Researcher: A site that mixes acidic side chains, small hydrophobic patches and exposed strand backbone asks a binder to pack closely while satisfying polar groups. That is the problem posed by this DNA-binding PadR family transcriptional regulator from Microbacteriaceae.

The target is: MANKEMREPTFMVLAALANGPKHGYALIKEADELSHGRVQLKVGTLYAALERLQTEGLVAISGEEIVDGRRRRYFCILEEGSSQLEAEITRMEQYAREARLRIRPAIAFTMLAPARGLAH

The starting nanobody is: QVQLQESGGGLVQAGGSLRLSCAASGSTSRFYIMTWYRQAPGKQREWVATMALPGYKNYASSVEGRFTLSRDNAKNTVYLQMNSLKPEDTAVYYCNLVRRTDRYWGQGTQVTVSS

The two are predicted to dock like this:
Amino acid sequence: MANKEMREPTFMVLAALANGPKHGYALIKEADELSHGRVQLKVGTLYAALERLQTEGLVAISGEEIVDGRRRRYFCILEEGSSQLEAEITRMEQYAREARLRIRPAIAFTMLAPARGLAH
Amino acid sequence: QVQLQESGGGLVQAGGSLRLSCAASGSTSRFYIMTWYRQAPGKQREWVATMALPGYKNYASSVEGRFTLSRDNAKNTVYLQMNSLKPEDTAVYYCNLVRRTDRYWGQGTQVTVSS
Repeated sequence: MANKEMREPTFMVLAALANGPKHGYALIKEADELSHGRVQLKVGTLYAALERLQTEGLVAISGEEIVDGRRRRYFCILEEGSSQLEAEITRMEQYAREARLRIRPAIAFTMLAPARGLAH
Repeated sequence: QVQLQESGGGLVQAGGSLRLSCAASGSTSRFYIMTWYRQAPGKQREWVATMALPGYKNYASSVEGRFTLSRDNAKNTVYLQMNSLKPEDTAVYYCNLVRRTDRYWGQGTQVTVSS
């Protein structure tokens, strides 16, 4: 029903999972790296996002094991998660192009103007 | 509905090899994830290996380097090549398919590794 806006932490989690399954600390590290420090997920925020994404069918738990007494759980992106990530990338690129055209109206005029030798 | 059938289990001596197969039938497509689990008597089911989209492979630390996943998309089948088998690998091996929020399980195949 609702067309939900993808928040930046959600985008970074899906992007970090796009090239393979990862465990929670790897996701925090990847989100930090991909965003150049802009997105620094806390553990609680990460797992709340992963729970929502699992409920929405965008990610799944892909493995779980105990290593040195600690539980390590892996998450992977599902087909719908990849599709929504790609759609969001397309929207961001389109918005960036439109904004850039408005920053440089003279360039946009030149690109649109040359038909039939118009002059003012 | 999806149905899964495991095969390839059996009795093998320590150090030996087996190849398990998990064949998926029904409404399957290239957007599903196939995972191997195993359960020894009296123990909890444990994760072994996952074949994810797009063909990404991930292994439990206890089997990494010894077990190898492969996939035949034309047959909707995932294979688990198990080398250098140990008595600790003795278990019923199950395949699992995940699609969106749906999970499907096979009935399992027994692997027994003797000393």

Modeller: All structures and binding effects here come from computer modelling of the interface, not from measurement. Numbering runs sequentially along each chain, without an antibody scheme.

Initially, framework W47 and CDR2 T50 hydrogen-bond to the backbone of target S62. W47 also lies against target G63, E64, E65 and Y74, while framework S61 hydrogen-bonds to target E65. In CDR1, I33 covers target C76 and L78. In CDR2, Y56 meets target G20 and P21, and N58 meets target Y74.

Researcher: What happens with Y to N at position 32 and N to A at position 58?

Modeller: Computed binding goes down sharply. Y32 in CDR1 has no steady contact, while alanine shortens the side chain facing target Y74. The candidate has no reliable pose, and neither replacement can be blamed alone.

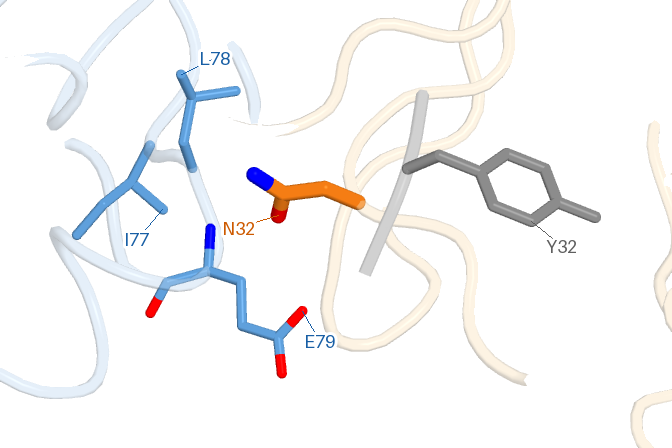
Y to N at position 32, with the old side chain gray, the new one orange, and target I77, L78 and E79 blue. Each close-up shows one of several predicted models, with close polar atoms joined by dashes; the text counts only contacts that most of the models share.

Researcher: And F to L at position 31 with R to Y at position 100?

Modeller: The modelled interface deteriorates badly. F31 in CDR1 lacks a regular partner, and R100 in CDR3 only grazes target G57 and L78, so their contacts don't explain why the placement becomes uncertain.

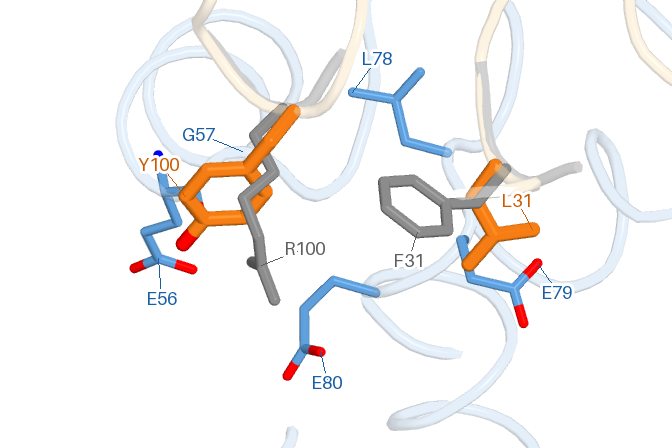
F to L at position 31 and R to Y at position 100, overlaid on the earlier pose near target G57, L78 and E79.

Researcher: How about T to N at position 50, Y to D at 56, N to Y at 58 and R to Q at 100?

Modeller: This is predicted to weaken binding greatly, leaving no dependable pose. Three CDR2 residues that engage the target change together, which may disrupt both packing and the hydrogen bond to target S62.

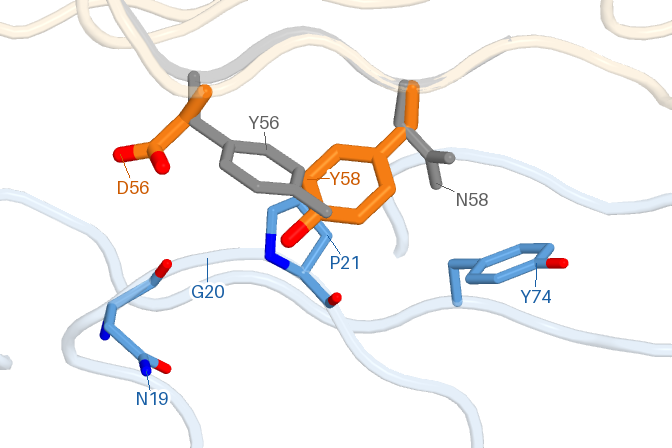
Y to D at position 56 and N to Y at position 58, overlaid on the earlier pose near target G20, P21 and Y74.

Researcher: What about R to F at position 103, in CDR3?

Modeller: It is expected to reduce affinity. An aromatic ring replaces a charge and the pose becomes uncertain, but R103 has no steady contact to explain this.

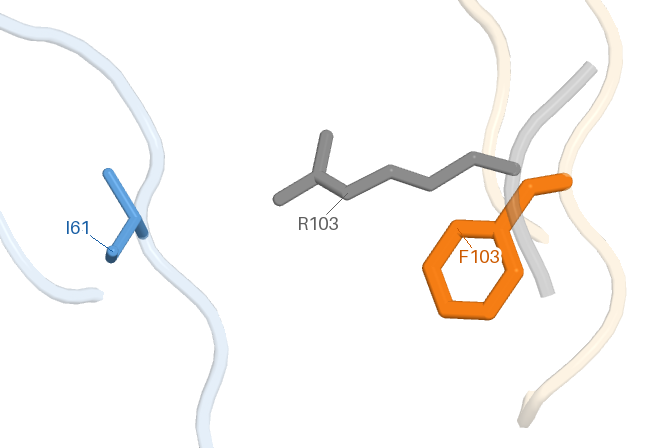
R to F at position 103, overlaid on the earlier pose beside target I61.

Researcher: And F to R at position 31?

Modeller: Computed binding goes up substantially, making this the working design. Where phenylalanine has no steady partner, arginine rests against E79 on a target helix, and binder L53 gains contact with target L78. A positive side chain plausibly suits that acidic neighbour, although no salt bridge appears.

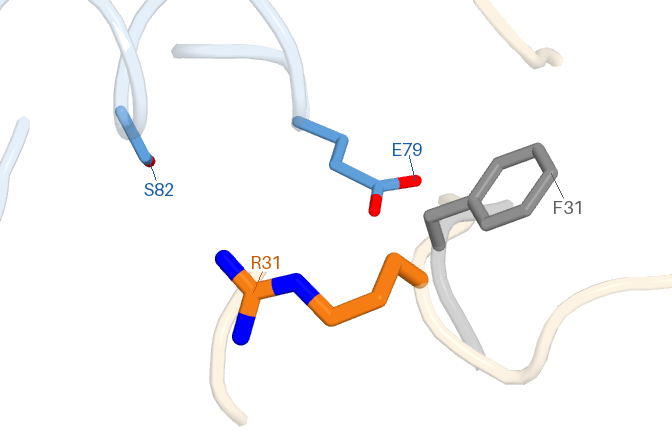
F to R at position 31, with target E79 and S82.

Researcher: From there, what does Y to L at position 56 with R to F at position 103 do?

Modeller: The modelled interface deteriorates severely, with no trustworthy pose. The candidate removes the ring lying against target N19 and G20, and the arginine brushing target I61. Either could matter.

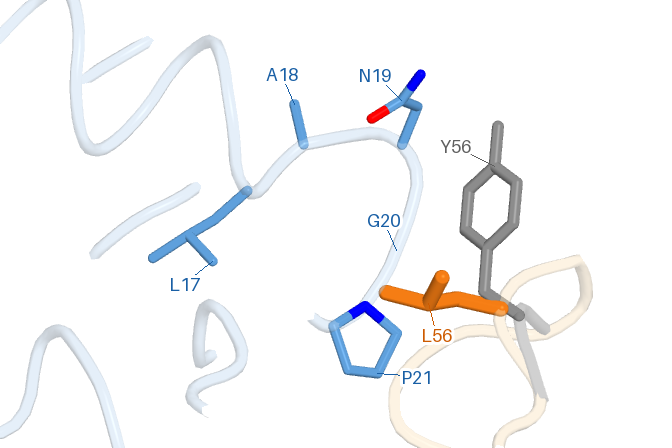
Y to L at position 56, overlaid on the earlier pose near target N19, G20 and P21.

Researcher: And R to Y at position 31 with R to H at position 100?

Modeller: Computed binding goes down. Tyrosine still meets target E79, histidine hydrogen-bonds to the backbone of target G57, and binder A52 gains target C76. However, R100's salt bridge to target E80 gives way to simple packing. Losing positive charge beside two glutamates may outweigh the gains.

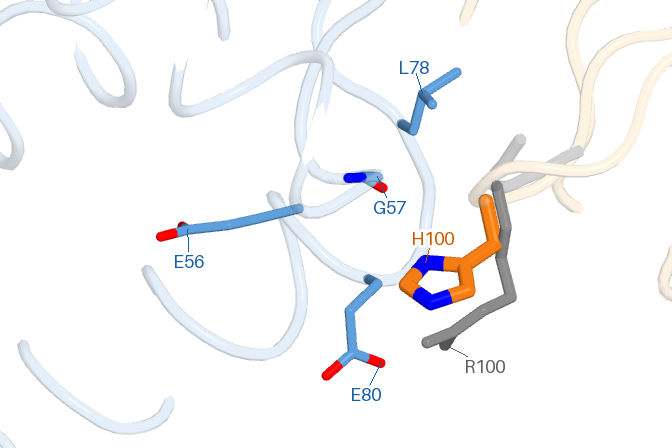
R to H at position 100, with target G57 and E80.

Researcher: What about N to K at position 58?

Modeller: It is expected to reduce affinity sharply. Asparagine sits against target P21 and Y74, where a longer, charged lysine may fit poorly in this design. Without a reliable pose, that remains tentative.

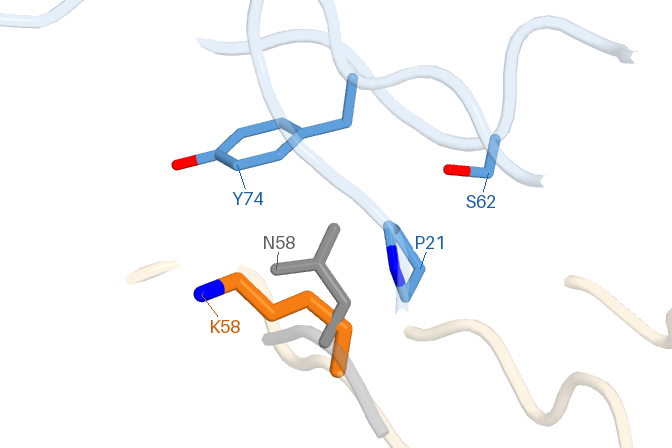
N to K at position 58, with target P21, S62 and Y74.

Researcher: Consider R to K at position 31, A to K at 52, Y to F at 56 and N to H at 58.

Modeller: Computed binding stays about level, so the working design stands. K31 forms a salt bridge with target E79, and H58 keeps asparagine's partners. Position 52 moves from target P21 to I77 and L78, and position 56 from target N19 and G20 to P21 and C76. Binder L53 loses its contacts with target L78 and E79, perhaps cancelling any gain.

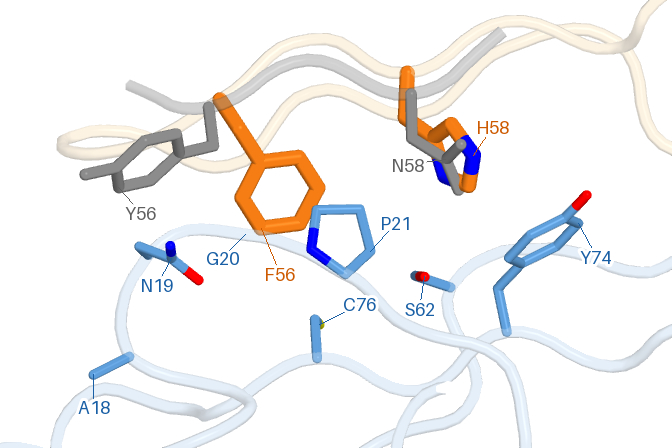
Y to F at position 56 and N to H at position 58, with target P21, Y74 and C76.

Researcher: And N to D at position 58 with V to K at position 98?

Modeller: This pair is predicted to weaken binding greatly, and its placement is unresolved. Both replacements put charge beside largely nonpolar surfaces, which may be costly: position 58 faces target P21 and Y74, and V98 in CDR3 touches target L78.

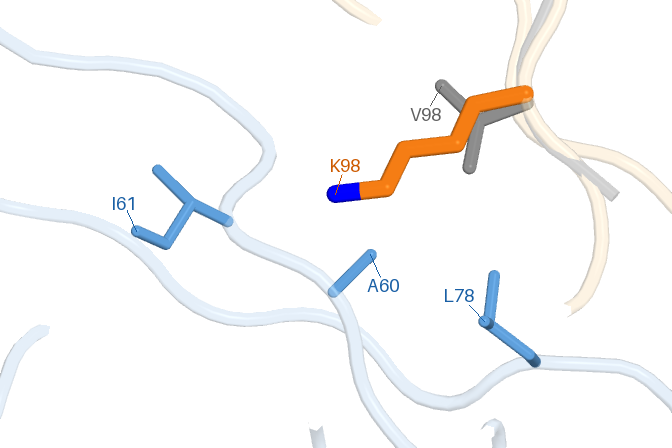
V to K at position 98, overlaid on the earlier pose near target A60, I61 and L78.

Researcher: What of S to R at position 29, T to L at 50, Y to T at 56 and R to L at 100?

Modeller: Computed binding goes down steeply, with no credible pose. S29 only skims target E79, but the other replacements remove a hydroxyl beside target S62, the ring against target N19 and G20, and the salt bridge to target E80. Their effects can't be separated.

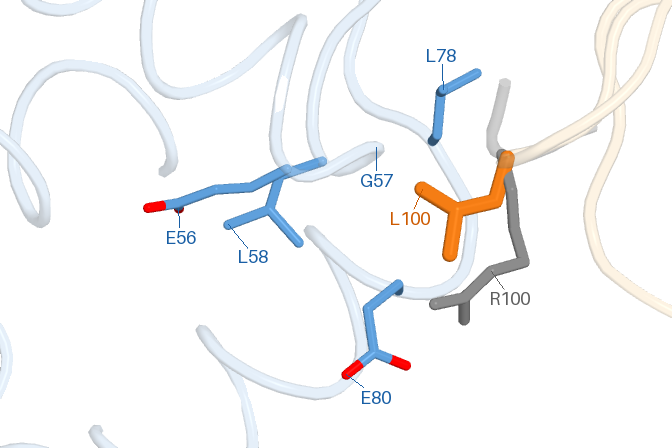
R to L at position 100, overlaid on the earlier pose near target G57, L78 and E80.

Researcher: How does P to G at position 54 with K to T at position 57 fare?

Modeller: The modelled interface improves, and both join the working design. Neither CDR2 position holds a steady contact before or after, and binder N58 loses target Y74, so contacts don't explain the gain. Glycine might let the loop settle differently.

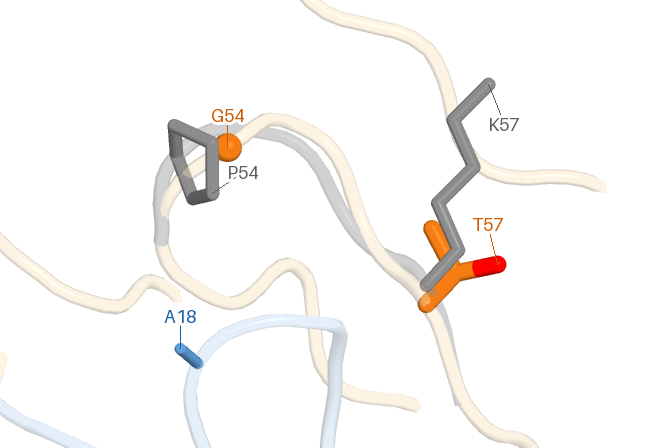
P to G at position 54 and K to T at position 57, with target A18.

Researcher: And T to S at position 35, in CDR1?

Modeller: Predicted affinity is essentially unchanged, so threonine stays. Both residues only graze target S62, suggesting the methyl group matters little. Binder R103 gains a hydrogen bond to the backbone of target I61, without evident benefit.

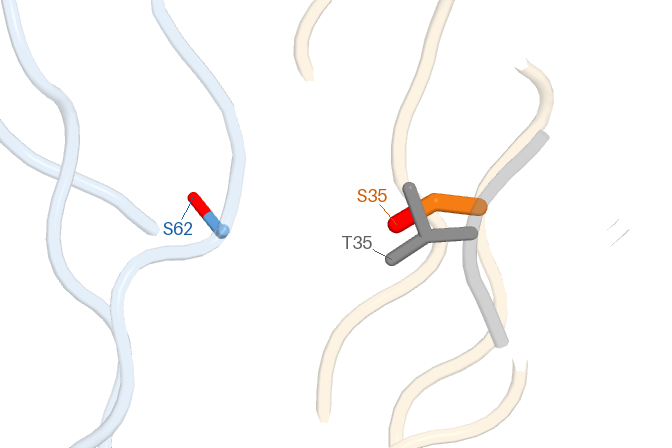
T to S at position 35, with target S62.

Researcher: What about R to K at position 31 alone?

Modeller: Computed binding holds steady, and arginine is retained. Lysine keeps the contact with target E79 and adds a hydrogen bond through its own backbone. Either long, positive residue seems to serve.

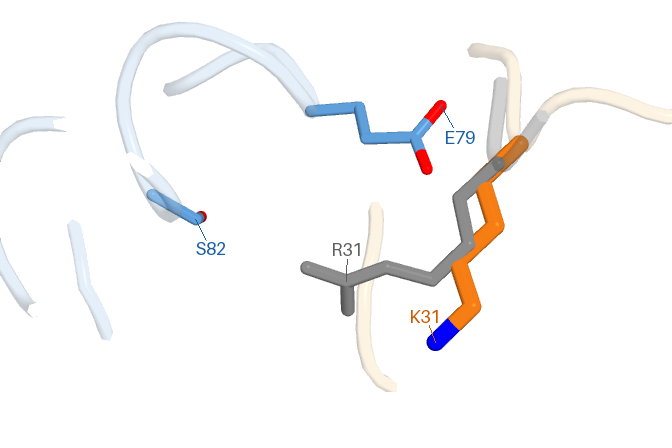
R to K at position 31, with target E79 and S82.

Researcher: And I to V at position 33 with N to K at position 58?

Modeller: The modelled interface is about as good, and neither is carried forward. Valine still covers target C76 and L78, while lysine keeps target P21 and adds Y74. Binder S29 and R103 gain hydrogen bonds to target E79 and I61, respectively. Lysine's earlier penalty therefore seems to depend on context, perhaps on positions 54 and 57 or on the accompanying valine.

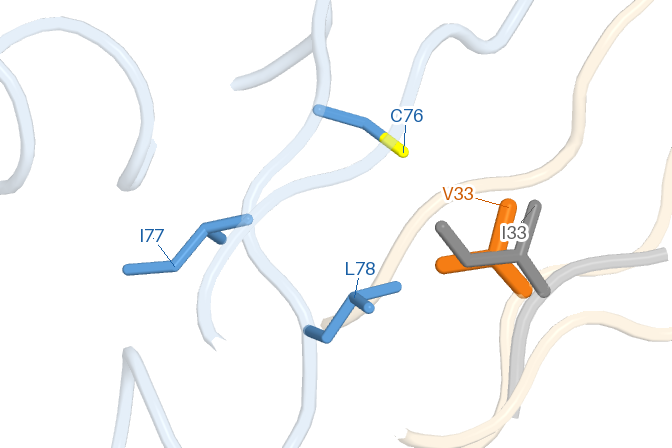
I to V at position 33, with target C76, I77 and L78.

Researcher: What follows from L to F at position 53 with Y to L at position 56?

Modeller: They are expected to reduce affinity. Phenylalanine extends from target L78 to E79 and S82, and leucine keeps target N19 and G20. However, binder A52 trades target P21 for C76, and R100 loses its salt bridge to target E80. The new shapes may disturb contacts elsewhere.

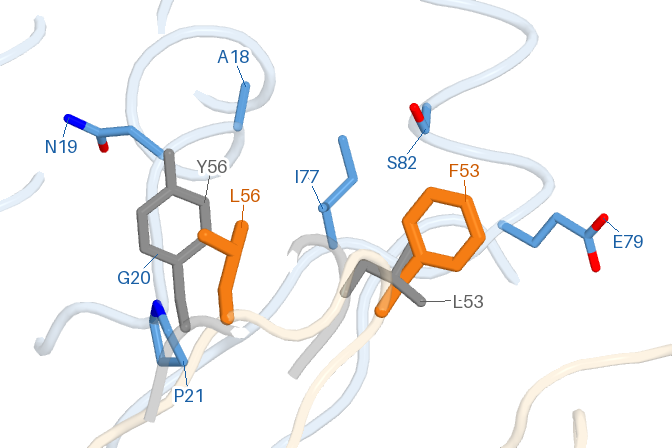
L to F at position 53 and Y to L at position 56, with target N19, G20, E79 and S82.

Researcher: And Y to F at position 59, V to I at 98, R to G at 100 and T to K at 101?

Modeller: Together they are predicted to strengthen binding, and all enter the working design. In CDR3, K101 turns threonine's glancing contacts into packing against target G57 and a hydrogen bond to the backbone of target T55. Binder R103 also bonds to the backbone of target I61. These gains may offset the salt bridge to target E80 that glycine gives up. I98, like valine, touches the target only lightly, and position 59 loses a faint contact with target E65. No single replacement can take the credit.

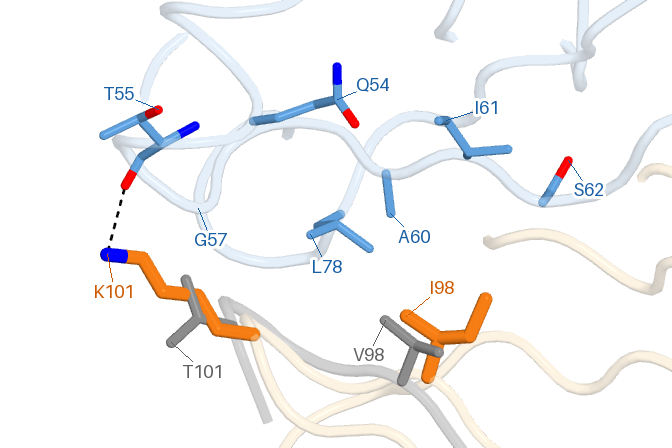
T to K at position 101 and V to I at position 98, with target T55, G57, I61 and L78.

Researcher: Which design is best overall?

Modeller: That candidate, whose computed binding is far above the start's. It carries R31, G54, T57, F59, I98, G100 and K101, and its interface is confidently predicted.

Its sequence is: QVQLQESGGGLVQAGGSLRLSCAASGSTSRRYIMTWYRQAPGKQREWVATMALGGYTNFASSVEGRFTLSRDNAKNTVYLQMNSLKPEDTAVYYCNLIRGKDRYWGQGTQVTVSS

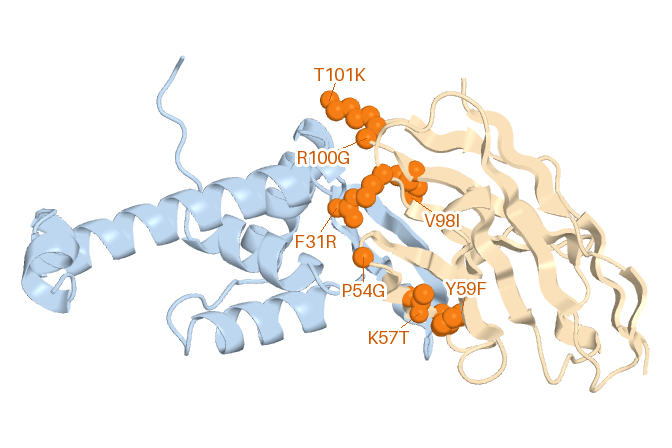
The final complex, with the target pale blue, the binder pale orange and side chains that differ from the start as orange spheres.

Researcher: So what does this target want from a binder?

Modeller: The predictions favor a core of binder W47 and T50 bonding to the backbone of target S62, with binder S61 engaging target E65, although none is varied alone. Around it, they favor aliphatic residues at 33 and 53 against target C76 and L78, and an aromatic ring at 56 beside the target's N19 to P21 loop. The clearest preference is for arginine or lysine at 31, facing target E79. Binder G54 and T57 help as a pair, and K101 belongs to a favorable combination in which R100 is dispensable.

They disfavor phenylalanine at 103 and combinations that remove the ring at 56 or put charge at 98. Charge at 58 is risky and depends on its surroundings, so compact, neutral asparagine is the safer choice.